# Minibinder interface changes against Endonuclease III

A phenylalanine on a loop of Endonuclease III, a bacterial DNA repair enzyme, marked the site addressed by this 94-residue minibinder.

Target: MADKINIDKIIKGLIKANQPRREFVQLMEEFKNPYLVLIACILSLRTNDLTTYPATLRMLEIGREPKDFAYCDLEKLTKAIYPVGFYQNKARQIIELSKIIVEKLDNKVPDTIEDLIKFNGVGRKTANLVLAKGFNIPAICVDVHVHRICNRLGYVKTKNPEETEFALREKLPKKYWLDINTLLVTHGQNVCKPINPKCDECPIKDYCSRLI

Starting binder: NLLKKIAKKTAKLLDDIAKKLEDFMKAAQDVKDYKKALKKKIKKGMSKAEVKAGKKEHDDRYYNMEKAGMKLLDAIDKLQWHLMAVIYDFAAAQ

Backbone model:
């Protein structure tokens, strides 16, 4: 195995490949709004993109600001997001955190990991995504795609996504932090799949240790 | 030894999953039983206010089932990550 992985060529190769983004991935890139990223990310948890994307669009018909959800009728929100996984829980989660933002946080979504994870049901993955996609603050959101691919490449040697986040914080050049999640999620959805990865077609195969 | 430690942790994780599965199944049965009872009461005549209150109670029970399901999925995730780590360690030893 190579002792050093050429991360610069990997990132350039993924950008050049310009693989198609799924609709939900593209929507998250377009929000530029930390609140919308937060509530859309909550919908996506344990739910596939084909279900999450239409549900997010229906939720956005209700509103786009914390005040629109803080006092929203629970049944209305529940119907809008059905059938995302755990939709009864997620509807209550969104209303609860929106009340906190309106009533205690001066309508401002927190901009630190430490404060974001104080919301019930918000972990480091969601918090990092809000920082990166919502605030454009350098942060690394590590989901199963990022974790799987970074280990398959040999770029990290880690046992879970949280370890991968901290390993990447130590060795990934900061200039790539904002881009890494979308690039690897897209790559994982098109090429480096969990089962039967398309290594023959992989645009970065020359830089990959293939630790599958 | 290492295999004995792996087996002990795996068994503990499986016990946790079994407990969470029982809790989830009990909550799921509760939702099912309540929905059936509510449908019978509605058929026998209920006011609009009583129907709305009954639907809210159904949704509260569904929410409790969801919480149990999330705890079950968390327990399953712990087993998955444990097994992935074991497999990774064996591959790295080569």
């Amino acid at each position: 195995m190579a002792d050093k992985i050429n991360i610069d060529k990997i990132i350039k190769g993924l950008i050049k490949a310009n693989q198609p983004r799924r609709e939900f991935v593209q929507l998250m890139e377009e929000f530029k709004n930390p609140y919308l990223v937060l509530i859309a990310c909550i919908l996506s948890l344990r739910t596939n993109d084909l279900t999450t994307y239409p549900a997010t669009l229906r939720m956005l018909e209700i509103g786009r600001e914390p005040k629109d959800f803080a006092y929203c009728d629970l049944e209305k929100l529940t119907k809008a997001i059905y059938p995302v996984g755990f939709y009864q829980n997620k509807a209550r989660q969104i209303i609860e955190l929106s009340k906190i933002i309106v009533e205690k946080l001066d309508n401002k979504v927190p901009d630190t990991i430490e404060d974001l994870i104080k919301f019930n049901g918000v972990g480091r993955k969601t918090a990092n995504l809000v920082l990166a996609k919502g605030f454009n603050i350098p942060a690394i959101c590590v989901d199963v795609h990022v974790h799987r691919i970074c280990n398959r490449l040999g770029y990290v040697k880690t046992k879970n996504p949280e370890e991968t986040e901290f390993a990447l914080r130590e060795k990934l050049p900061k200039k790539y932090w904002l881009d890494i999640n979308t690039l690897l999620v897209t790559h994982g959805q098109n090429v480096c799949k969990p089962i039967n990865p398309k290594c023959d077609e992989c645009p970065i195969k020359d830089y990959c240790s293939r630790l599958i | 030894n290492l295999l004995k430690k792996i087996a002990k942790k795996t068994a503990k994780l499986l016990d946790d999953i079994a407990k969470k599965l029982e809790d989830f199944m009990k909550a799921a049965q509760d939702v099912k039983d309540y929905k059936k009872a509510l449908k019978k009461k509605i058929k026998k005549g209920m006011s609009k206010a009583e129907v709305k209150a009954g639907k809210k109670e159904h949704d509260d029970r569904y929410y409790n089932m969801e919480k149990a399901g999330m705890k079950l999925l968390d327990a399953i995730d712990k087993l998955q990550w444990h097994l992935m780590a074991v497999i990774y360690d064996f591959a790295a030893a080569q």

That residue, F86, lay near the target's R46 and a helix bearing Y87, Q88, N89 and R92. All changes fell in the binder's second helix. Every structure and outcome here was predicted by computer, not measured. Each trial was built on and compared with the incumbent, the best design so far.

## 1. E66V/W81D

Binder E66 lay against target F86 and Q88 and hydrogen-bonded to the backbone of Y87, Q88 and N89; W81 contacted H147, K159, N160 and P161. Predicted binding was greatly reduced, with no reliable placement of the binder. Valine cannot make glutamate's hydrogen bonds and aspartate lacks tryptophan's broad surface, so either could have been responsible.

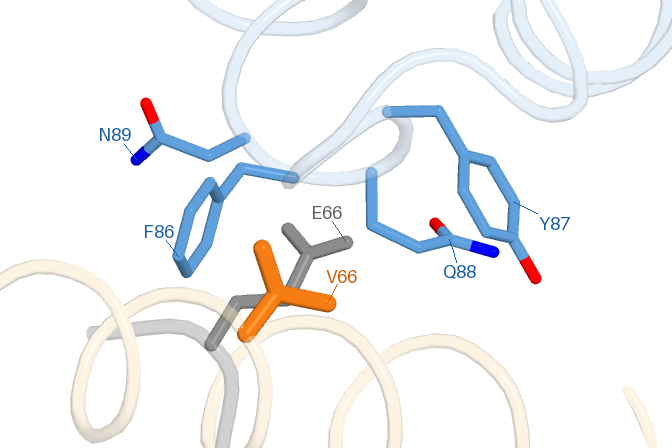
E66V overlaid on the earlier pose near F86, Y87, Q88 and N89, with the old side chain gray, the new one orange and target residues blue. Each close-up shows one of several predicted models, with close polar atoms joined by dashes; a bond that most other predictions lack is treated as absent in the text.

## 2. D77Y

Binder D77 formed a salt bridge with target R46. Tyrosine was predicted to destabilize the complex severely, and no dependable pose emerged. Lost charge pairing or the ring's bulk may explain this.

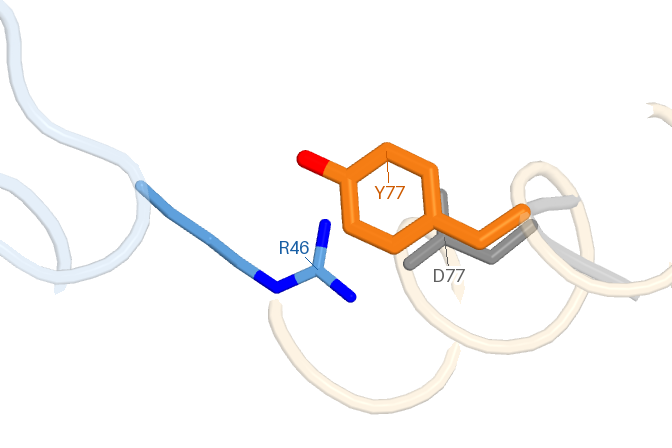
D77Y overlaid on the earlier pose beside target R46.

## 3. D74N/A92S

Binder D74 also paired with target R46, while A92 only grazed K157. The changes were predicted to be harmless but no gain, and were not kept. N74 hydrogen-bonded to R46 and S92 to K157. A neutral partner for R46 may have sufficed, or the effects may have cancelled.

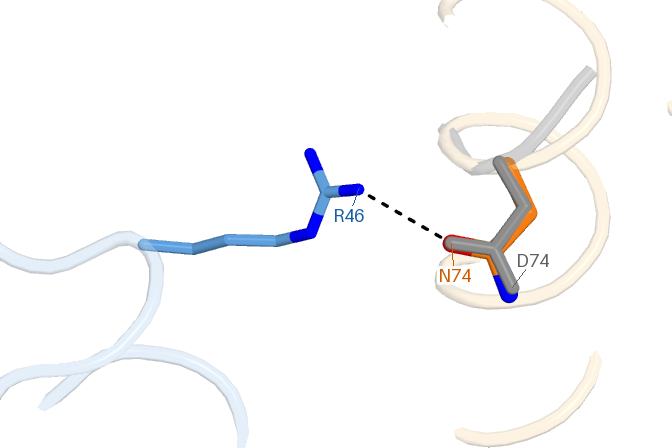
D74N beside target R46.

## 4. M70I/W81Y

Binder M70 rested on target F86 and N89, and W81 on H147, K159, N160 and P161. This variant scored above the starting design in the model and became the incumbent.

I70 kept methionine's partners, while Y81 exchanged K159 for V144. Elsewhere, binder M84 reached R148, Y88 moved from K157 to N151, and D89 lost its salt bridge with K159. The smaller ring may have let the helix settle differently, although neither change was tested alone.

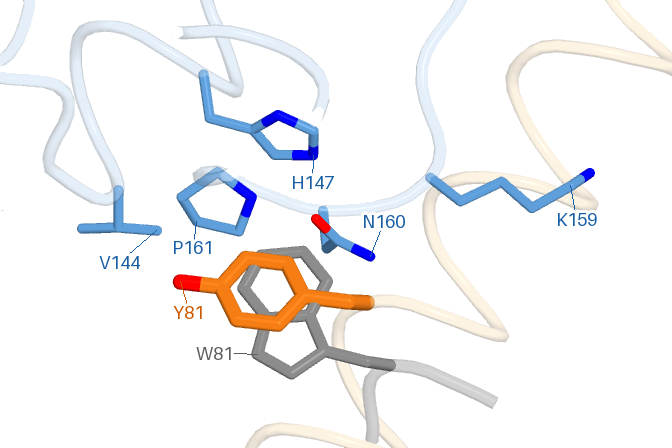
W81Y among target V144, H147, K159, N160 and P161.

## 5. Y62F/Y81S

Binder Y62 leaned on target Y87 and Q88, and Y81 on V144, H147, N160 and P161. By the model, the variant was far less likely to bind. F62 preserved its contacts, but S81 merely brushed K159 and N160, and binder contacts with R148, K157 and L211 disappeared. Losing the ring at 81 was the likelier cause.

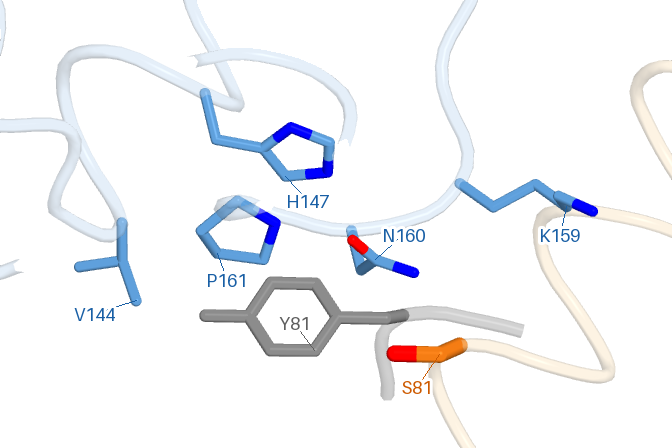
Y81S near target V144, H147, K159, N160 and P161.

## 6. I70V/Y88M

Binder I70 touched target F86 and N89, and Y88 touched N151. Together the changes were predicted to be harmful. V70 retained only F86, while M88 added L211 to N151. The shorter valine may have cost more packing than methionine supplied.

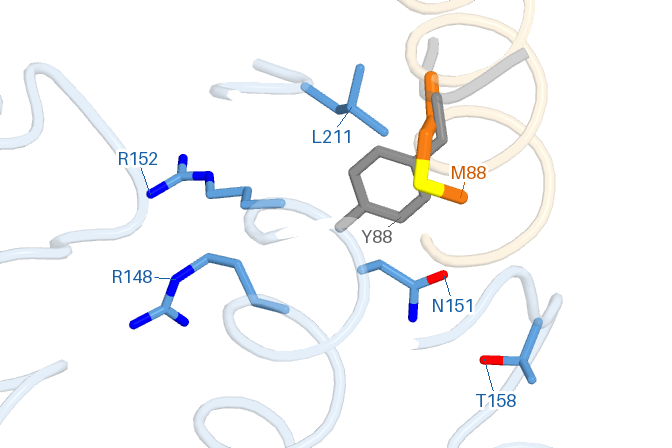
Y88M near target R148, N151, R152, T158 and L211.

## 7. Y88I

Binder Y88, resting against target N151, was this time changed alone. Predicted binding improved, and Y88I joined the incumbent. I88 contacted both N151 and L211, plausibly a good fit for a compact hydrophobic side chain. Methionine had reached the same residues, so its poorer result may have reflected its flexibility or the accompanying I70V.

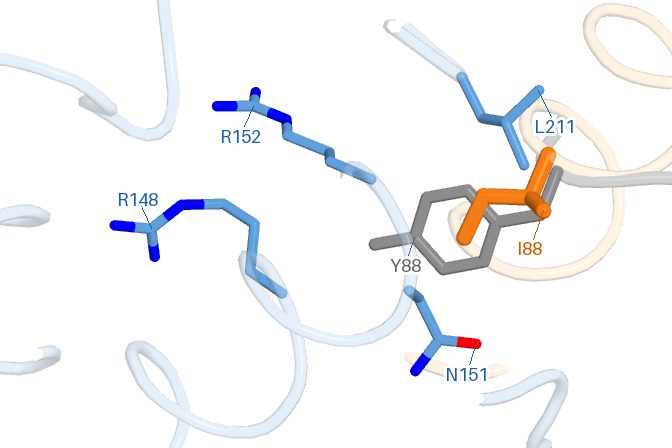
Y88I near target R148, N151, R152 and L211.

## 8. A91G

The methyl group of binder A91 sat against target L211. Removing it was predicted to destabilize the complex. G91 made no lasting contact, and I88 lost L211 too. Glycine probably both removed hydrophobic surface and loosened the helix.

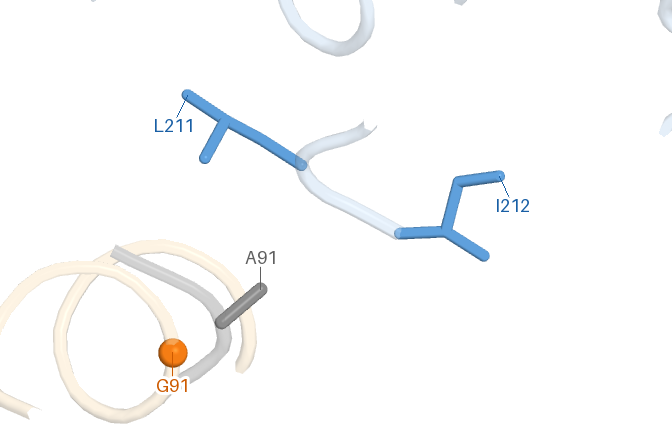
A91G beside target L211 and I212.

## 9. D60E

Binder D60 made a salt bridge with target R92. Predicted binding was essentially unchanged, so the incumbent stayed. E60 kept the bridge, suggesting that either acid could reach the flexible arginine. Binder Y63 lost a backbone hydrogen bond to N89 at no evident cost.

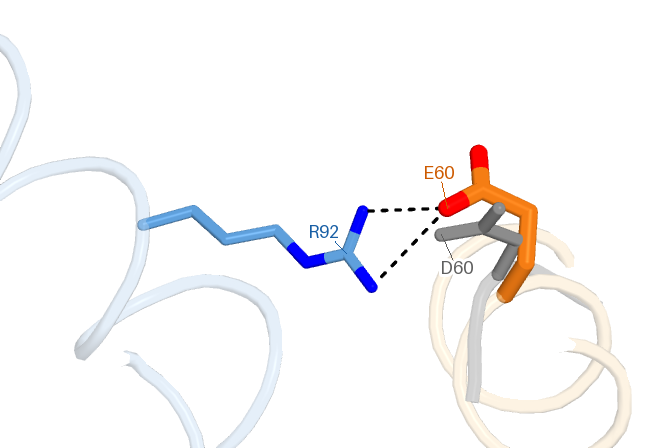
D60E beside target R92.

## 10. I70M/Y81K

Binder I70 contacted target F86 and N89, while Y81 covered V144, H147, N160 and P161. The pair was predicted to be very harmful, leaving the binding pose uncertain. Methionine had been accommodated in the starting design, so suspicion fell on lysine, which replaced a flat ring with a positive charge near target K159.

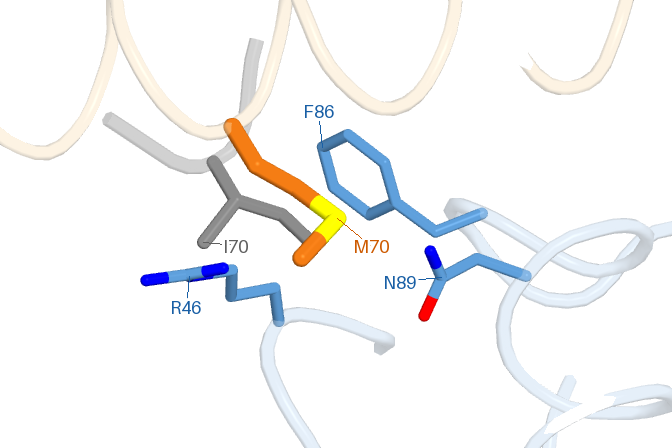
I70M near target R46, F86 and N89.

## 11. D59E/E66Y

Binder D59 touched target Q88; E66 contacted F86 and Q88 and bonded to the backbone of Y87 through N89. The variant scored far below the incumbent, and the model could not place it with confidence. D59E was chemically mild, so the loss of the carboxylate at 66, shared with trial 1, seemed the likelier cause.

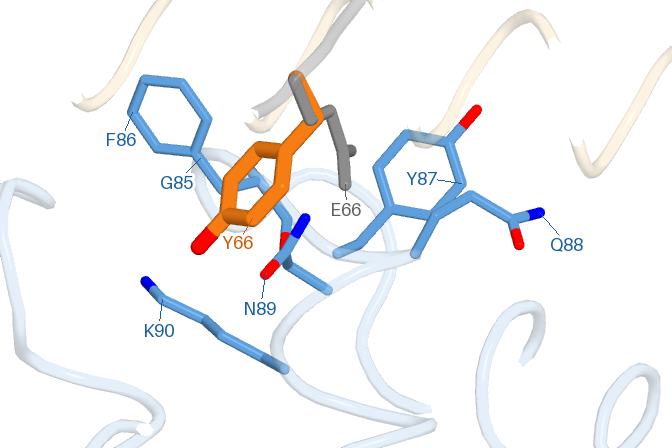
E66Y overlaid on the earlier pose beside target G85 through K90, including F86.

## 12. G69N

Binder G69 made only glancing contact with target F86. Asparagine sharply reduced predicted binding and yielded no trustworthy pose. Glycine may have been leaving room for the phenylalanine ring, which an added side chain would crowd.

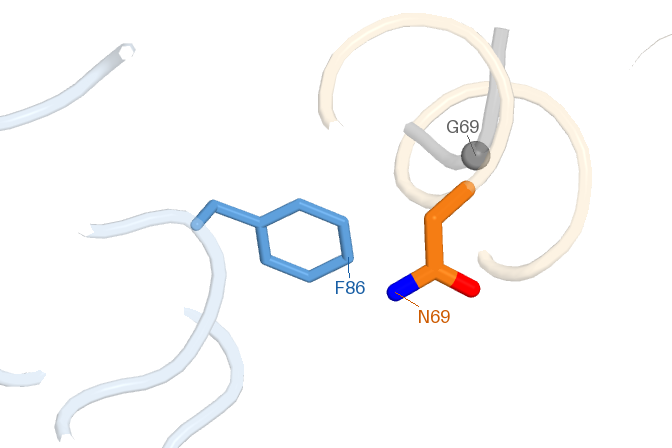
G69N overlaid on the earlier pose beside target F86.

## 13. I70M/Y81I

Binder I70, on target F86 and N89, again became methionine, while isoleucine replaced Y81 over V144, H147, N160 and P161. The model judged binding much less likely. M70 kept both partners, but I81 retained only N160, and binder M84 and I88 lost R148 and L211, respectively. Hydrophobicity alone apparently could not replace a ring's reach.

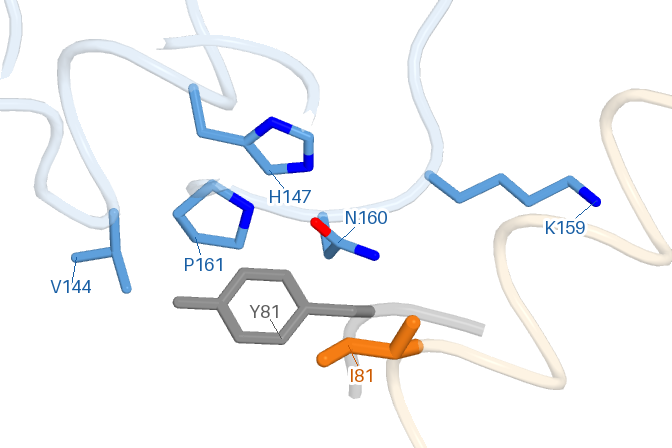
Y81I near target V144, H147, K159, N160 and P161.

## 14. Y63S/L73Y

Binder Y63 lay across target Q88, N89 and R92, with a backbone hydrogen bond to N89; L73 touched R46 and F86. The combination was predicted to be helpful and became the incumbent.

S63 gave up Q88 but added a hydrogen bond to N89. Y73 kept leucine's partners, offering a ring suited to both arginine and phenylalanine. Binder Y62 gained a hydrogen bond to Y87, while D77 lost its bridge to R46. Either change could have supplied the benefit.

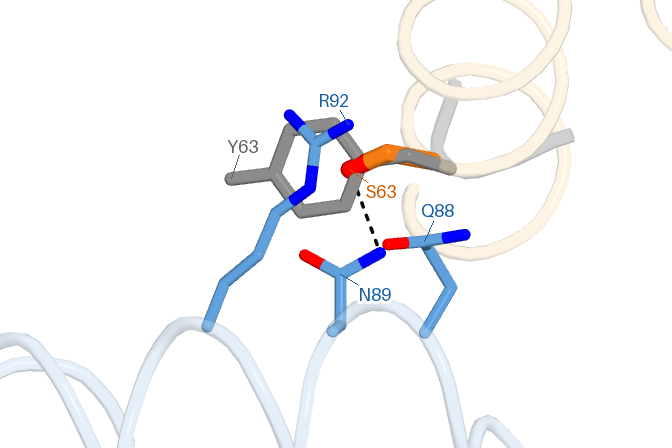
Y63S near target Q88, N89 and R92.

## 15. D74H/M84I

Binder D74 was salt-bridged to target R46, and M84 skimmed V144 and H147. The variant scored below the incumbent in the model and was dropped. H74 had no persistent partner, and I84 only grazed H147. Unlike asparagine earlier, histidine did not hold R46, a loss that may have mattered more with the D77 bridge gone.

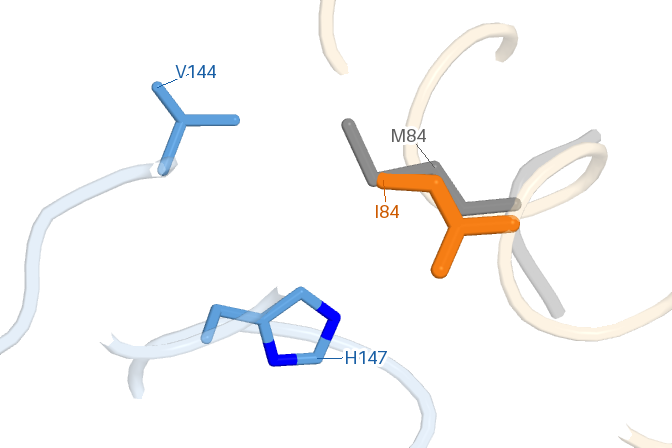
M84I near target V144 and H147.

## The resulting design

The best design came from trial 14 and carried Y63S/M70I/L73Y/W81Y/Y88I. Its interface was modelled confidently, and it scored far above the start.

Final binder: NLLKKIAKKTAKLLDDIAKKLEDFMKAAQDVKDYKKALKKKIKKGMSKAEVKAGKKEHDDRYSNMEKAGIKLYDAIDKLQYHLMAVIIDFAAAQ

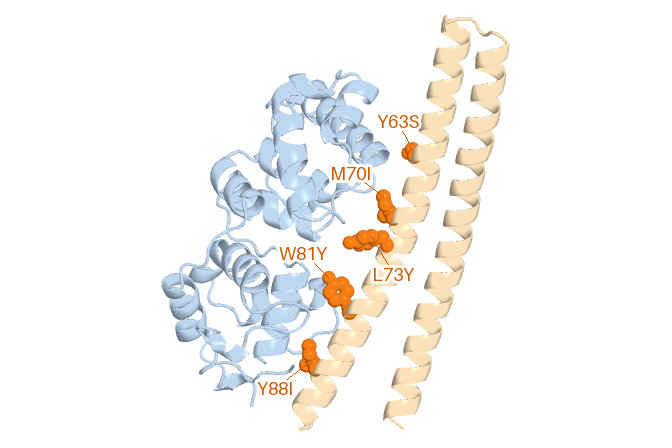
The final complex, with the target pale blue, the binder pale orange and side chains differing from the start as orange spheres.

## What the predictions favored

Around target F86, the predictions favored binder E66 bonding to the Y87–N89 backbone, glycine at 69, and I70 and Y73 packing on F86 and R46. S63, adopted together with Y73, hydrogen-bonded to N89. The target's arginines suited acidic partners: D74 for R46, and either acid at 60 for R92.

Farther along, they favored an aromatic ring at binder position 81, with tyrosine covering V144, H147 and P161. Compact hydrophobic residues suited the helix's end: I88 against N151 and L211, and A91 against L211 and I212.

The single changes to avoid were G69N, D77Y and A91G. Replacing E66 or removing the ring at 81 also consistently accompanied large predicted losses, though always alongside another change.